Target: Nuclear transport factor 2 family protein, from Bacteria
Target sequence: MRKHPTMNIRSMAGLGLALIVPFSGCARAEPLSAATAESCAQQWASYVGQGKADELAKILDNSYEHIHGTGLVENKEEFLGALRSGARKYEPIELVEVNTRVLGECAVVTGKFALKVSIKGKMMEGVNRCSFVVAQTPQGPRIVSFQATAIRPAG
Starting minibinder, the first reference: SKIEDAKSELKLFKYQFVLQQADKEDSEDSEKAFDFMEDYEKKADKKSEKDWEEFIDELEKLYNKVYGKDDEDAQERFRDFRRNVRRILRRD

In silico complex, binder last:
């Protein structure tokens, strides 16, 4: 005589009907708001201007690319490394003429700022127009791209 | 003004130069080229088109000590700078 343990399939049905649904807003990505996207760009300006590379790293996507007004492209690690080592030191950055366009789960933030940066002791100055691409990710909003264009004074 | 626009080109070229040199070992040639650009920029409001041509020719010599003539990307950057300044100074 062999006893066979009986699995209670009805108790599995109880789990399928578990009405204790965690209030999990994280079950789907939230649309990106213009205010949130603009806040990311303003945080970028604040952290870059203060050399706060560790804080900046938290708002940059791992795929981040930084396109300088000269056309040089740096990835996240290269850009942060320059800030961490002190080889590149920005003076405070104020974004002006800010405009934000939201396209579902991403946004483009454009602006303008005075550039004053010391690179290995050499001060570079100018004015940049810039754009940020901000994307909603499972970890929250992240900047995926920055691009600057150097502005020439009108003649 | 033409002079202000030409100065803006020089400022951009200095920035490009410094960024391109940032991951290189410091060198006397790089410092000389940078200092030459800095000194000229400070005095550029008083410079004629002929002065700008002489500056560009001398800068090229210093630049070629930093980069070889076989460095195609560096040569293109210098040619673009020269072309842009000439275009600005020769416009109507």
């Amino acid at each position: 005589m062999r006893k066979h343990p009986t699995m209670n399939i009805r108790s599995m049905a109880g789990l399928g009907l578990a009405l204790i649904v965690p209030f999990s807003g994280c079950a789907r990505a939230e649309p990106l708001s213009a205010a949130t996207a603009e806040s990311c760009a303003q945080q970028w300006a604040s952290y870059v201007g203060q050399g706060k590379a560790d804080e900046l790293a938290k708002i940059l996507d791992n795929s981040y690319e930084h396109i300088h007004g000269t056309g040089l492209v740096e990835n996240k690690e290269e850009f942060l490394g320059a800030l961490r080592s002190g080889a590149r030191k920005y003076e405070p950055i104020e974004l002006v003429e800010v405009n934000t366009r939201v396209l579902g789960e991403c946004a483009v933030v454009t602006g303008k700022f005075a550039l004053k940066v010391s690179i290995k002791g050499k001060m570079m100055e100018g004015v940049n127009r810039c754009s940020f691409v901000v994307a909603q990710t499972p970890q929250g909003p992240r900047i995926v791209s920055f691009q600057a264009t150097a502005i020439r004074p009108a003649g | 003004s033409k002079i202000e626009d030409a100065k803006s080109e020089l400022k951009l070229f200095k920035y490009q130069f410094v960024l391109q040199q940032a991951d290189k070992e410091d060198s006397e040639d790089s410092e000389k080229a940078f200092d030459f650009m800095e000194d000229y920029e400070k005095k550029a409001d008083k410079k004629s088109e002929k002065d700008w041509e002489e500056f560009i020719d001398e800068l090229e010599k210093l630049y070629n000590k930093v980069y070889g003539k076989d460095d195609e990307d560096a040569q293109e950057r210098f040619r673009d700078f020269r072309r842009n300044v000439r275009r600005i100074l020769r416009r109507d």
Every structure and every binding outcome described here is a computed prediction, not a laboratory measurement.

## K14A + E31Q

This variant changed two helical positions of the binder. Lys14, in helix 1, made only slight contact with the target's Met124. Glu31, in helix 2, formed a salt bridge with the target's Lys122. The substitutions replaced a long charged side chain with a methyl group and a carboxylate with a neutral amide. Predicted binding was far weaker, and the reference was kept. The model no longer placed the binder with confidence, so no new contacts could be read. Gln31 cannot form a salt bridge with Lys122, which may have contributed, but the pair does not show which substitution mattered more.

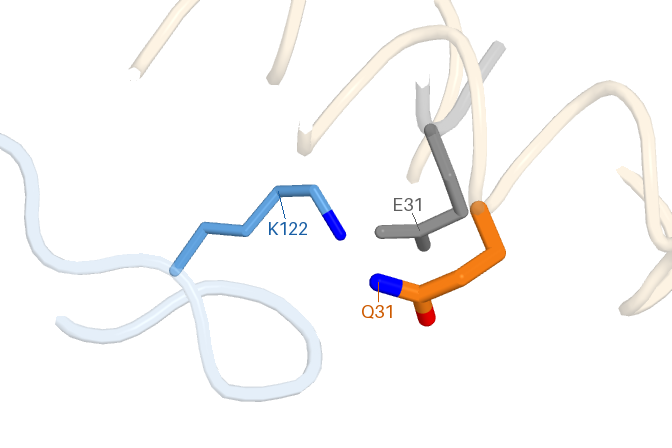
Close-up of E31Q near target Lys122, laid onto the earlier design's pose, with the old side chain in gray, the new one in orange and the target's residues in blue. Only one of the repeated predictions is pictured each time, with dashes for its possible hydrogen bonds; the text goes by what most predictions agree on, which may be fewer bonds.

## Q16H

Gln16 sat in helix 1 of the binder, against the target's Thr70, a loop residue. The substitution exchanged its flexible amide for an aromatic imidazole ring. Predicted affinity was about the same, and the reference stayed in place. His16 hydrogen-bonded to Thr70 and also reached Leu72 on the neighboring strand, while the binder's Leu19 lost its contact with Thr70. The gain at one position may have been offset by the loss at the other.

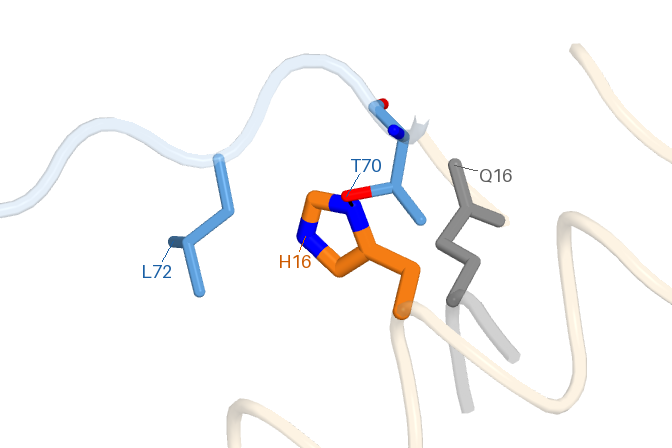
Close-up of Q16H with target residues Thr70 and Leu72.

## S8K + Q16H + V18I

All three substitutions lay in helix 1. In the reference, Ser8 rested against the target's Arg152, Gln16 against Thr70, and Val18 against Ile119, Lys122 and Met124. Predicted binding was stronger, and this variant became the reference, carrying Lys8, His16 and Ile18 forward.

The binder shifted in its computed pose. Lys8 made only marginal contact with the target's Pro153, His16 covered Thr70 and Leu72, and Ile18 kept Ile119 and Lys122. Elsewhere in the binder, Leu12 gained Pro153, Tyr15 gained Ala154 and Leu19 gained Arg88. In exchange, Tyr15 lost Ile119, Leu19 lost Thr70, and the backbone of Ala22 lost its hydrogen bond to Lys120. The added nonpolar contacts may account for the predicted gain, but it belongs to the combination. Q16H alone had made no clear difference in the earlier pose.

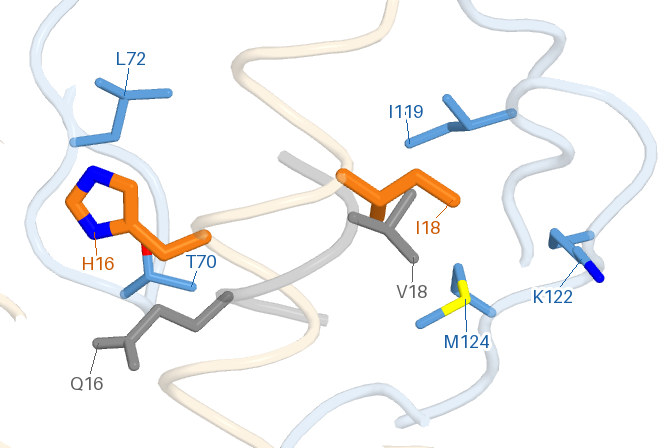
Close-up of V18I and Q16H with target residues Thr70, Leu72, Ile119, Lys122 and Met124.

## Q21K

Gln21, in helix 1, hydrogen-bonded to the target's Lys120 through its backbone. The substitution left that backbone in place but turned a neutral side chain into a positively charged one. Predicted affinity was far lower, and the reference was unchanged. The backbone hydrogen bond survived, and the binder's Asp26 even gained contact with Lys120, so the listed contacts do not explain the size of the loss. One possible cause is repulsion between the new lysine and the positively charged Lys120.

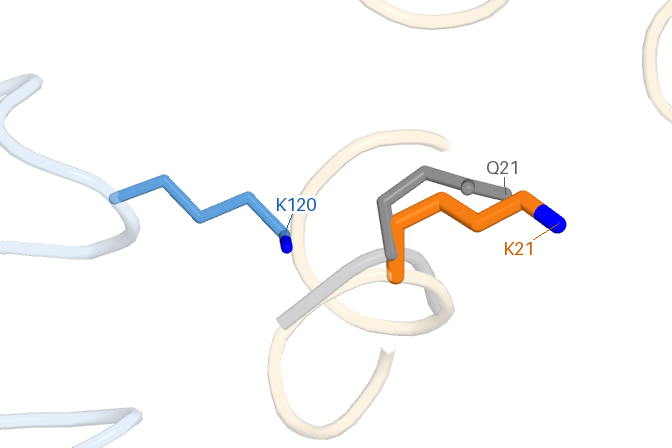
Close-up of Q21K with target residue Lys120.

## Y15S + Q20W + D23I

Tyr15, in helix 1, covered a broad patch of the target: Thr70, Leu115, Val117, Met124 and Ala154. Gln20, in the same helix, lay against Leu72, and Asp23, in the loop that follows, lightly brushed Ala82, Ser85 and Ala87. The variant shortened the first side chain, enlarged the second and made the third nonpolar. It brought a large predicted loss, and the reference stood. No confident placement remained from which to read contacts. Serine is too small to cover the patch that tyrosine had filled, a plausible contributor, but the three effects cannot be separated.

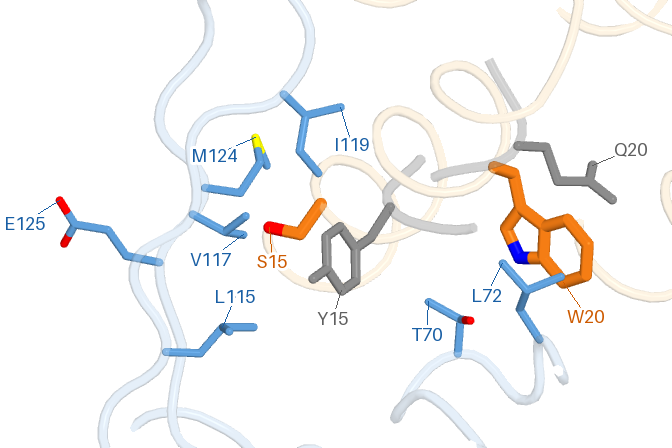
Close-up of Y15S and Q20W with target residues Thr70, Leu72, Leu115, Val117, Ile119, Met124 and Glu125.

## Y15E + H16Q + I18A

Here three neighboring helix 1 positions changed. Tyr15 had the broad contacts just described, His16 touched the target's Thr70 and Leu72, and Ile18 touched Ile119 and Lys122. Predicted binding was weaker, and none of the substitutions was carried forward.

Glu15 kept Thr70, Met124 and Ala154, and its side chain hydrogen-bonded to the backbone of Ala154, but Leu115 and Val117 were no longer contacted. Gln16 kept only Thr70. Ala18 met Ile119 and Met124, while the binder's Gln20 lost Leu72. The likeliest reading is a net loss of nonpolar contact across the three positions, with no single substitution identified as the cause.

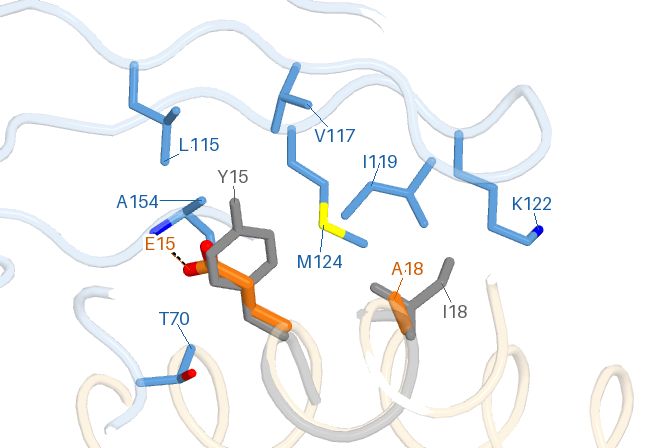
Close-up of Y15E and I18A with target residues Thr70, Leu115, Val117, Ile119, Lys122, Met124 and Ala154.

## L12Q + Y15N + D23T

Leu12, in helix 1, rested on the target's Thr70 and Pro153. Tyr15 still covered its five-residue patch, and Asp23 still skimmed Ala82, Ser85 and Ala87. The variant put polar side chains at the first two positions and a neutral threonine at the third. Predicted affinity was far lower, and the reference did not change.

Gln12 scarcely met Thr70, and Asn15 kept only Met124. Thr23 made firmer contact with Ala82, the side chain of His16 hydrogen-bonded to the backbone of Thr70, and Leu19 gained Met124, while Phe34 in helix 2 lost Met124. These gains apparently did not make up for the nonpolar surface given up at positions 12 and 15, though the substitutions were not tested separately.

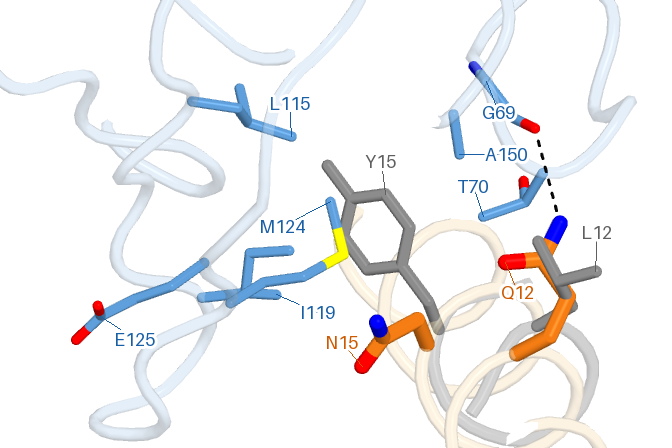
Close-up of Y15N and L12Q with target residues Gly69, Thr70, Leu115, Ile119, Met124, Glu125 and Ala150.

## L12F

This variant made a single change at Leu12, which contacted the target's Thr70 and Pro153. Phenylalanine is also nonpolar, but it is larger and carries a rigid ring. The predicted loss was large, and Leu12 was retained. The model gave no reliable pose, so the contacts offer no direct explanation. Because the hydrophobic character was preserved, the extra bulk is the more likely problem.

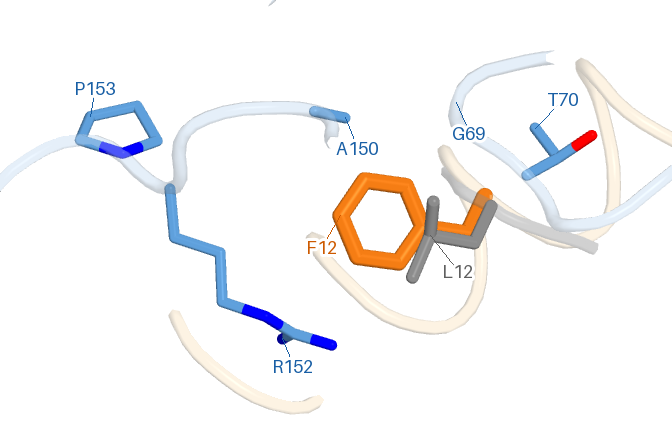
Close-up of L12F with target residues Gly69, Thr70, Ala150, Arg152 and Pro153.

## K8F + Y15E

Lys8, near the start of helix 1, made only a glancing contact with the target's Pro153, while Tyr15 covered Thr70, Leu115, Val117, Met124 and Ala154. The variant placed an aromatic ring at the first position and a carboxylate at the second. Predicted binding was stronger, and Phe8 and Glu15 entered the reference.

Phe8 lay across Ala150, Ile151, Arg152 and Pro153, whereas Glu15 kept only Met124. Other binder residues gained as well: Asp5 formed a salt bridge with Arg152, the side chain of Lys11 hydrogen-bonded to the backbone of Glu125, and the backbone of Leu19 hydrogen-bonded to Arg88. Leu12 lost Pro153. The new nonpolar contact at Phe8 probably outweighed what Tyr15 gave up, but Y15E was never tested alone.

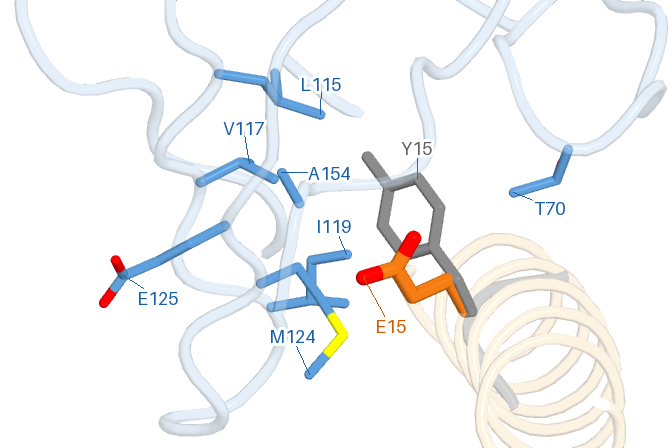
Close-up of Y15E with target residues Thr70, Leu115, Val117, Ile119, Met124, Glu125 and Ala154.

## L19A + E31Q

Leu19, in helix 1, touched the target's His68, Leu72, Arg88 and Ile119, and its backbone hydrogen-bonded to Arg88. Glu31, in helix 2, now made only faint contact with Lys122. The variant cut the leucine back to a methyl group and neutralized the glutamate. Predicted binding was far weaker, and the reference held. Ala19 only grazed Leu72, Arg88 and Ile119, and Gln31 had no steady contact with the target. The lost nonpolar bulk at position 19 is the more visible change, although E31Q may also have contributed.

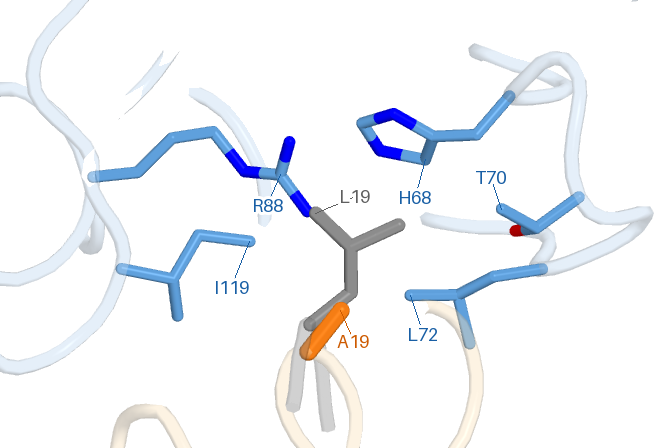
Close-up of L19A with target residues His68, Thr70, Leu72, Arg88 and Ile119.

## D26E

Asp26, in the loop between the first two helices, formed a salt bridge with the target's Lys120. The substitution kept the negative charge and lengthened the side chain. It made no clear difference to predicted affinity, and Asp26 was kept. Glu26 made only weak contact with Lys120, without the salt bridge. That bridge may therefore have added little to the predicted binding.

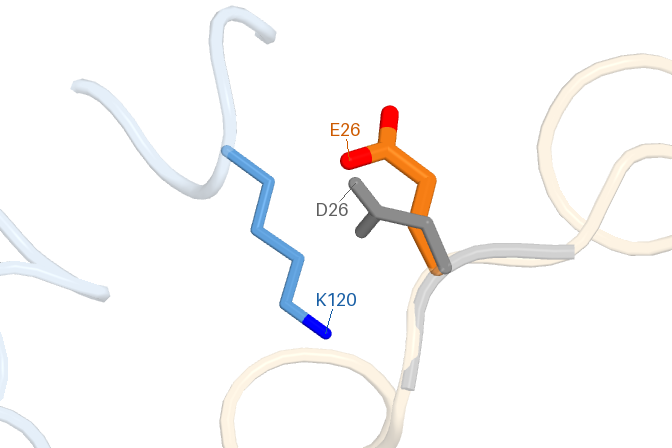
Close-up of D26E with target residue Lys120.

## F8G + Q20F + Q21E

Three helix 1 positions changed. Phe8 covered the target's Ala150, Ile151, Arg152 and Pro153, Gln20 lay on Leu72, and the backbone of Gln21 hydrogen-bonded to Lys120. Predicted affinity fell sharply, and the reference was left as it was. Gly8 had no lasting contact with the target, Phe20 met Leu72 only lightly, and Glu21 preserved the backbone hydrogen bond. Leu19 gained Thr70 but lost Leu72 and its backbone hydrogen bond to Arg88. Removing the aromatic side chain at position 8 probably hurt, but the other two substitutions could have added to the loss.

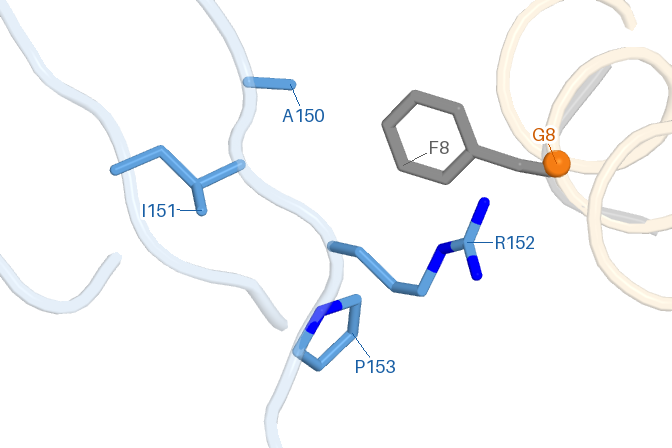
Close-up of F8G with target residues Ala150, Ile151, Arg152 and Pro153.

## A22E

Ala22, near the end of helix 1, made slight contact with the target's Ala87, Arg88, Ile119 and Lys120. This single substitution introduced a longer, negatively charged side chain. Predicted binding was stronger, and Glu22 joined the reference. It formed a salt bridge with Arg88, lay against Arg88 and Ile119, and hydrogen-bonded to Lys120 through its backbone. It also sat close to Glu74, a like charge, and Leu19 lost both its contact and its backbone hydrogen bond with Arg88. The attraction to Arg88 likely outweighed these costs.

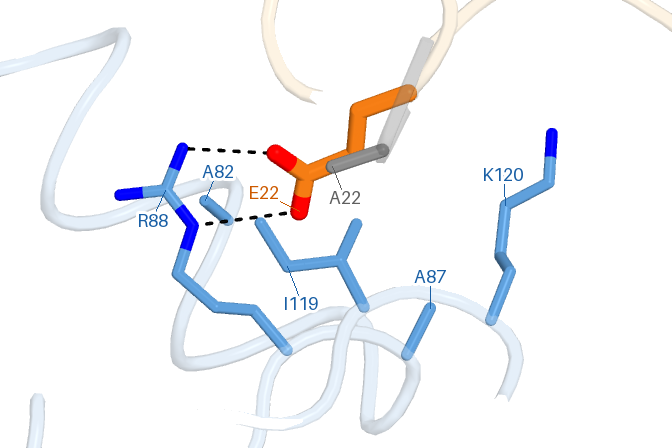
Close-up of A22E with target residues Ala82, Ala87, Arg88, Ile119 and Lys120.

## E4D + L19I + Q20Y

Glu4, at the start of helix 1, lightly touched the target's Ala154 and Gly155. Leu19 contacted His68, Leu72, Ile119 and Met124, and Gln20 contacted Leu72. Predicted binding was essentially unchanged, and the reference was retained. Asp4 made a faint contact with Arg152 instead, Ile19 kept all its partners except Ile119, and Tyr20 stayed on Leu72. The similar outcome fits the small change in contacts, since isoleucine preserves most of leucine's nonpolar bulk.

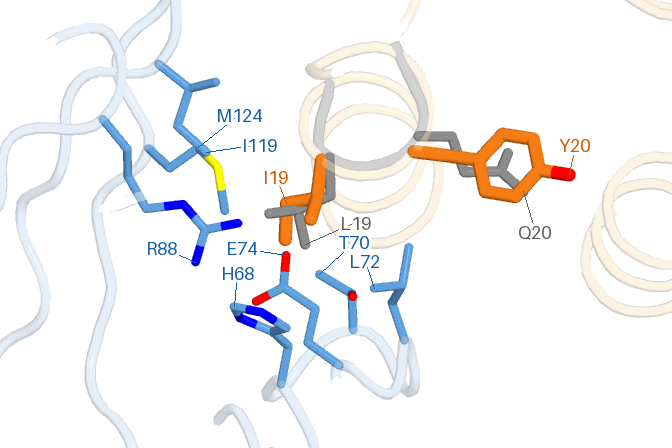
Close-up of L19I and Q20Y with target residues His68, Thr70, Leu72, Glu74, Arg88, Ile119 and Met124.

## F8E + H16Q + I18Q

The three residues replaced here all lined the helix 1 face of the interface. Phe8 covered the target's Ala150 through Pro153, His16 touched Thr70 and Leu72, and Ile18 touched Ile119, Lys122 and Met124. Predicted affinity was lower, and the reference was kept. Glu8 barely reached Ala150 and Arg152. Gln16 stayed on Thr70, with a side-chain hydrogen bond to its backbone, but lost Leu72, and Gln18 kept only Met124. Replacing nonpolar side chains with polar ones at positions 8 and 18 probably weakened the fit, though the shares cannot be divided.

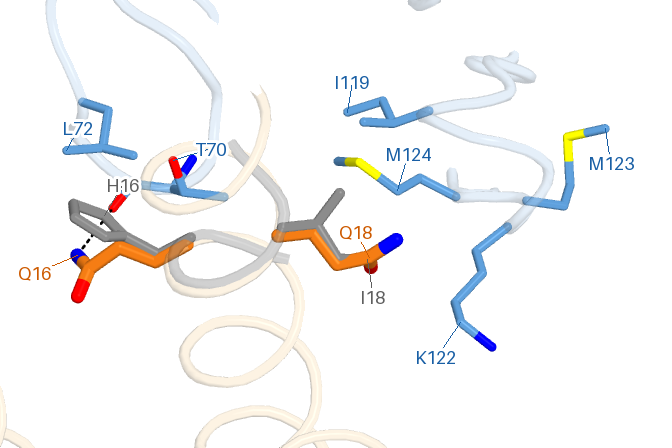
Close-up of I18Q and H16Q with target residues Thr70, Leu72, Ile119, Lys122, Met123 and Met124.

## K11R + L12I

The side chain of Lys11, in helix 1, hydrogen-bonded to the backbone of the target's Glu125. Its neighbor Leu12 now made only light contact with Gly69, Thr70 and Ala150. Both substitutions were conservative, and predicted binding was about level with the reference, which did not change. Arg11 kept the hydrogen bond, and Ile12 lay on Thr70. Lys14 gained Met124 and Glu15 gained Thr70, with no clear benefit. Retained charge at position 11 and retained nonpolar character at position 12 may explain the similarity.

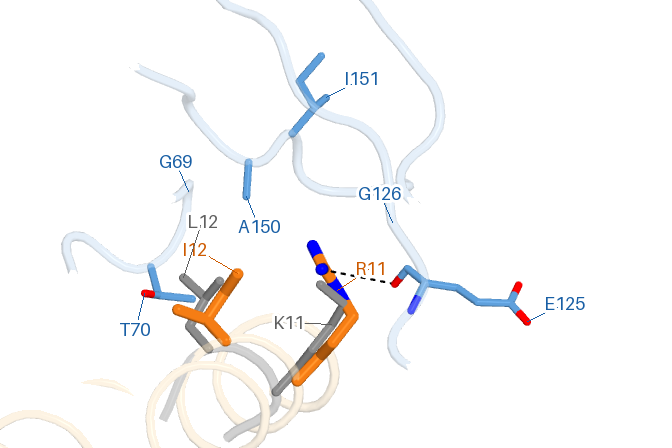
Close-up of K11R and L12I with target residues Gly69, Thr70, Glu125, Gly126, Ala150 and Ile151.

## L12M

Leu12, with its light contacts to the target's Gly69, Thr70 and Ala150, was replaced alone by methionine, another flexible nonpolar residue. Predicted affinity showed no meaningful change, and Leu12 was kept. Met12 made fuller contact with Thr70 and Ala150, yet this brought no clear predicted gain, and the contacts do not show why.

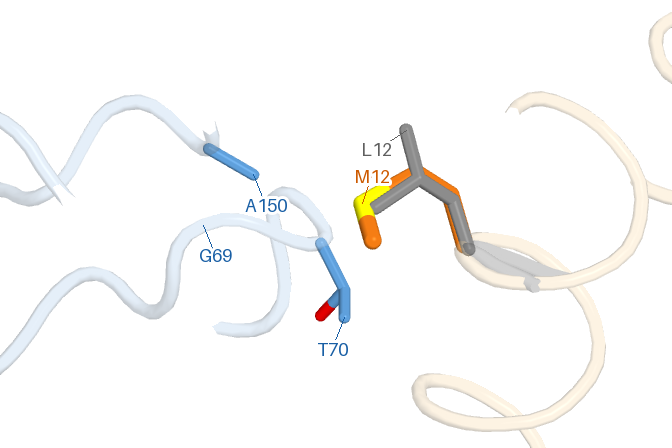
Close-up of L12M with target residues Gly69, Thr70 and Ala150.

## What this target wants from a binder

The best design overall was the reference set by A22E. It differed from the starting design by S8F + Y15E + Q16H + V18I + A22E, and its predicted binding was far stronger.

Best design: SKIEDAKFELKLFKEHFILQQEDKEDSEDSEKAFDFMEDYEKKADKKSEKDWEEFIDELEKLYNKVYGKDDEDAQERFRDFRRNVRRILRRD

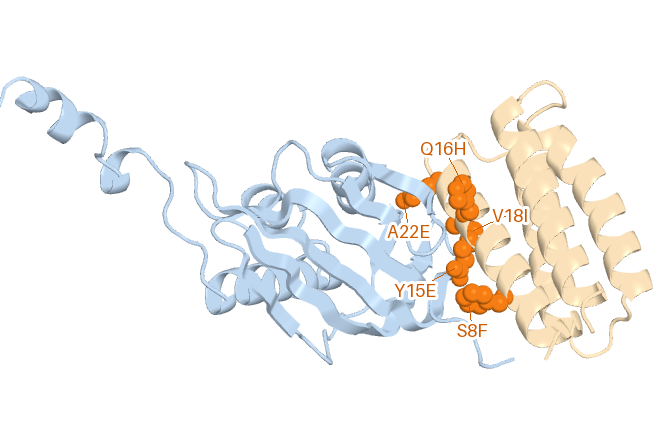
The whole final complex, with the target in pale blue, the binder in pale orange and the side chains that differ from the start shown as orange spheres.

The predictions favor a binder whose first helix carries most of the interface. Near its start, position 8 appears to want a large aromatic side chain against the target's Ala150 to Pro153 segment; glycine and glutamate there accompanied losses. Position 12 favors a flexible or branched aliphatic residue: leucine, isoleucine and methionine came out alike, while phenylalanine alone was much worse. Positions 18 and 19 favor nonpolar bulk facing Leu72, Ile119 and Met124, since variants with alanine or glutamine at 18, or alanine at 19, lost predicted affinity, always alongside other substitutions.

Charge matters at the helix's far end. Glutamate at position 22, tested alone, gave a predicted gain, consistent with its salt bridge to Arg88. Lysine at position 21, also tested alone, gave a large predicted loss, so added positive charge near Lys120 is best avoided. At position 11, lysine or arginine can hydrogen-bond to the backbone of Glu125. The acidic residue at position 26 tolerated a change in length.

Other positions remain less certain. Histidine at position 16 reached Leu72 as well as Thr70, but alone it was neutral. Glutamate at position 15 appeared in both a weaker and a stronger variant, so its value seems to depend on its surroundings, while serine and asparagine appeared only in much weaker combinations. Replacing Glu31 with glutamine coincided with large losses twice, never in isolation, so keeping the glutamate is the cautious choice.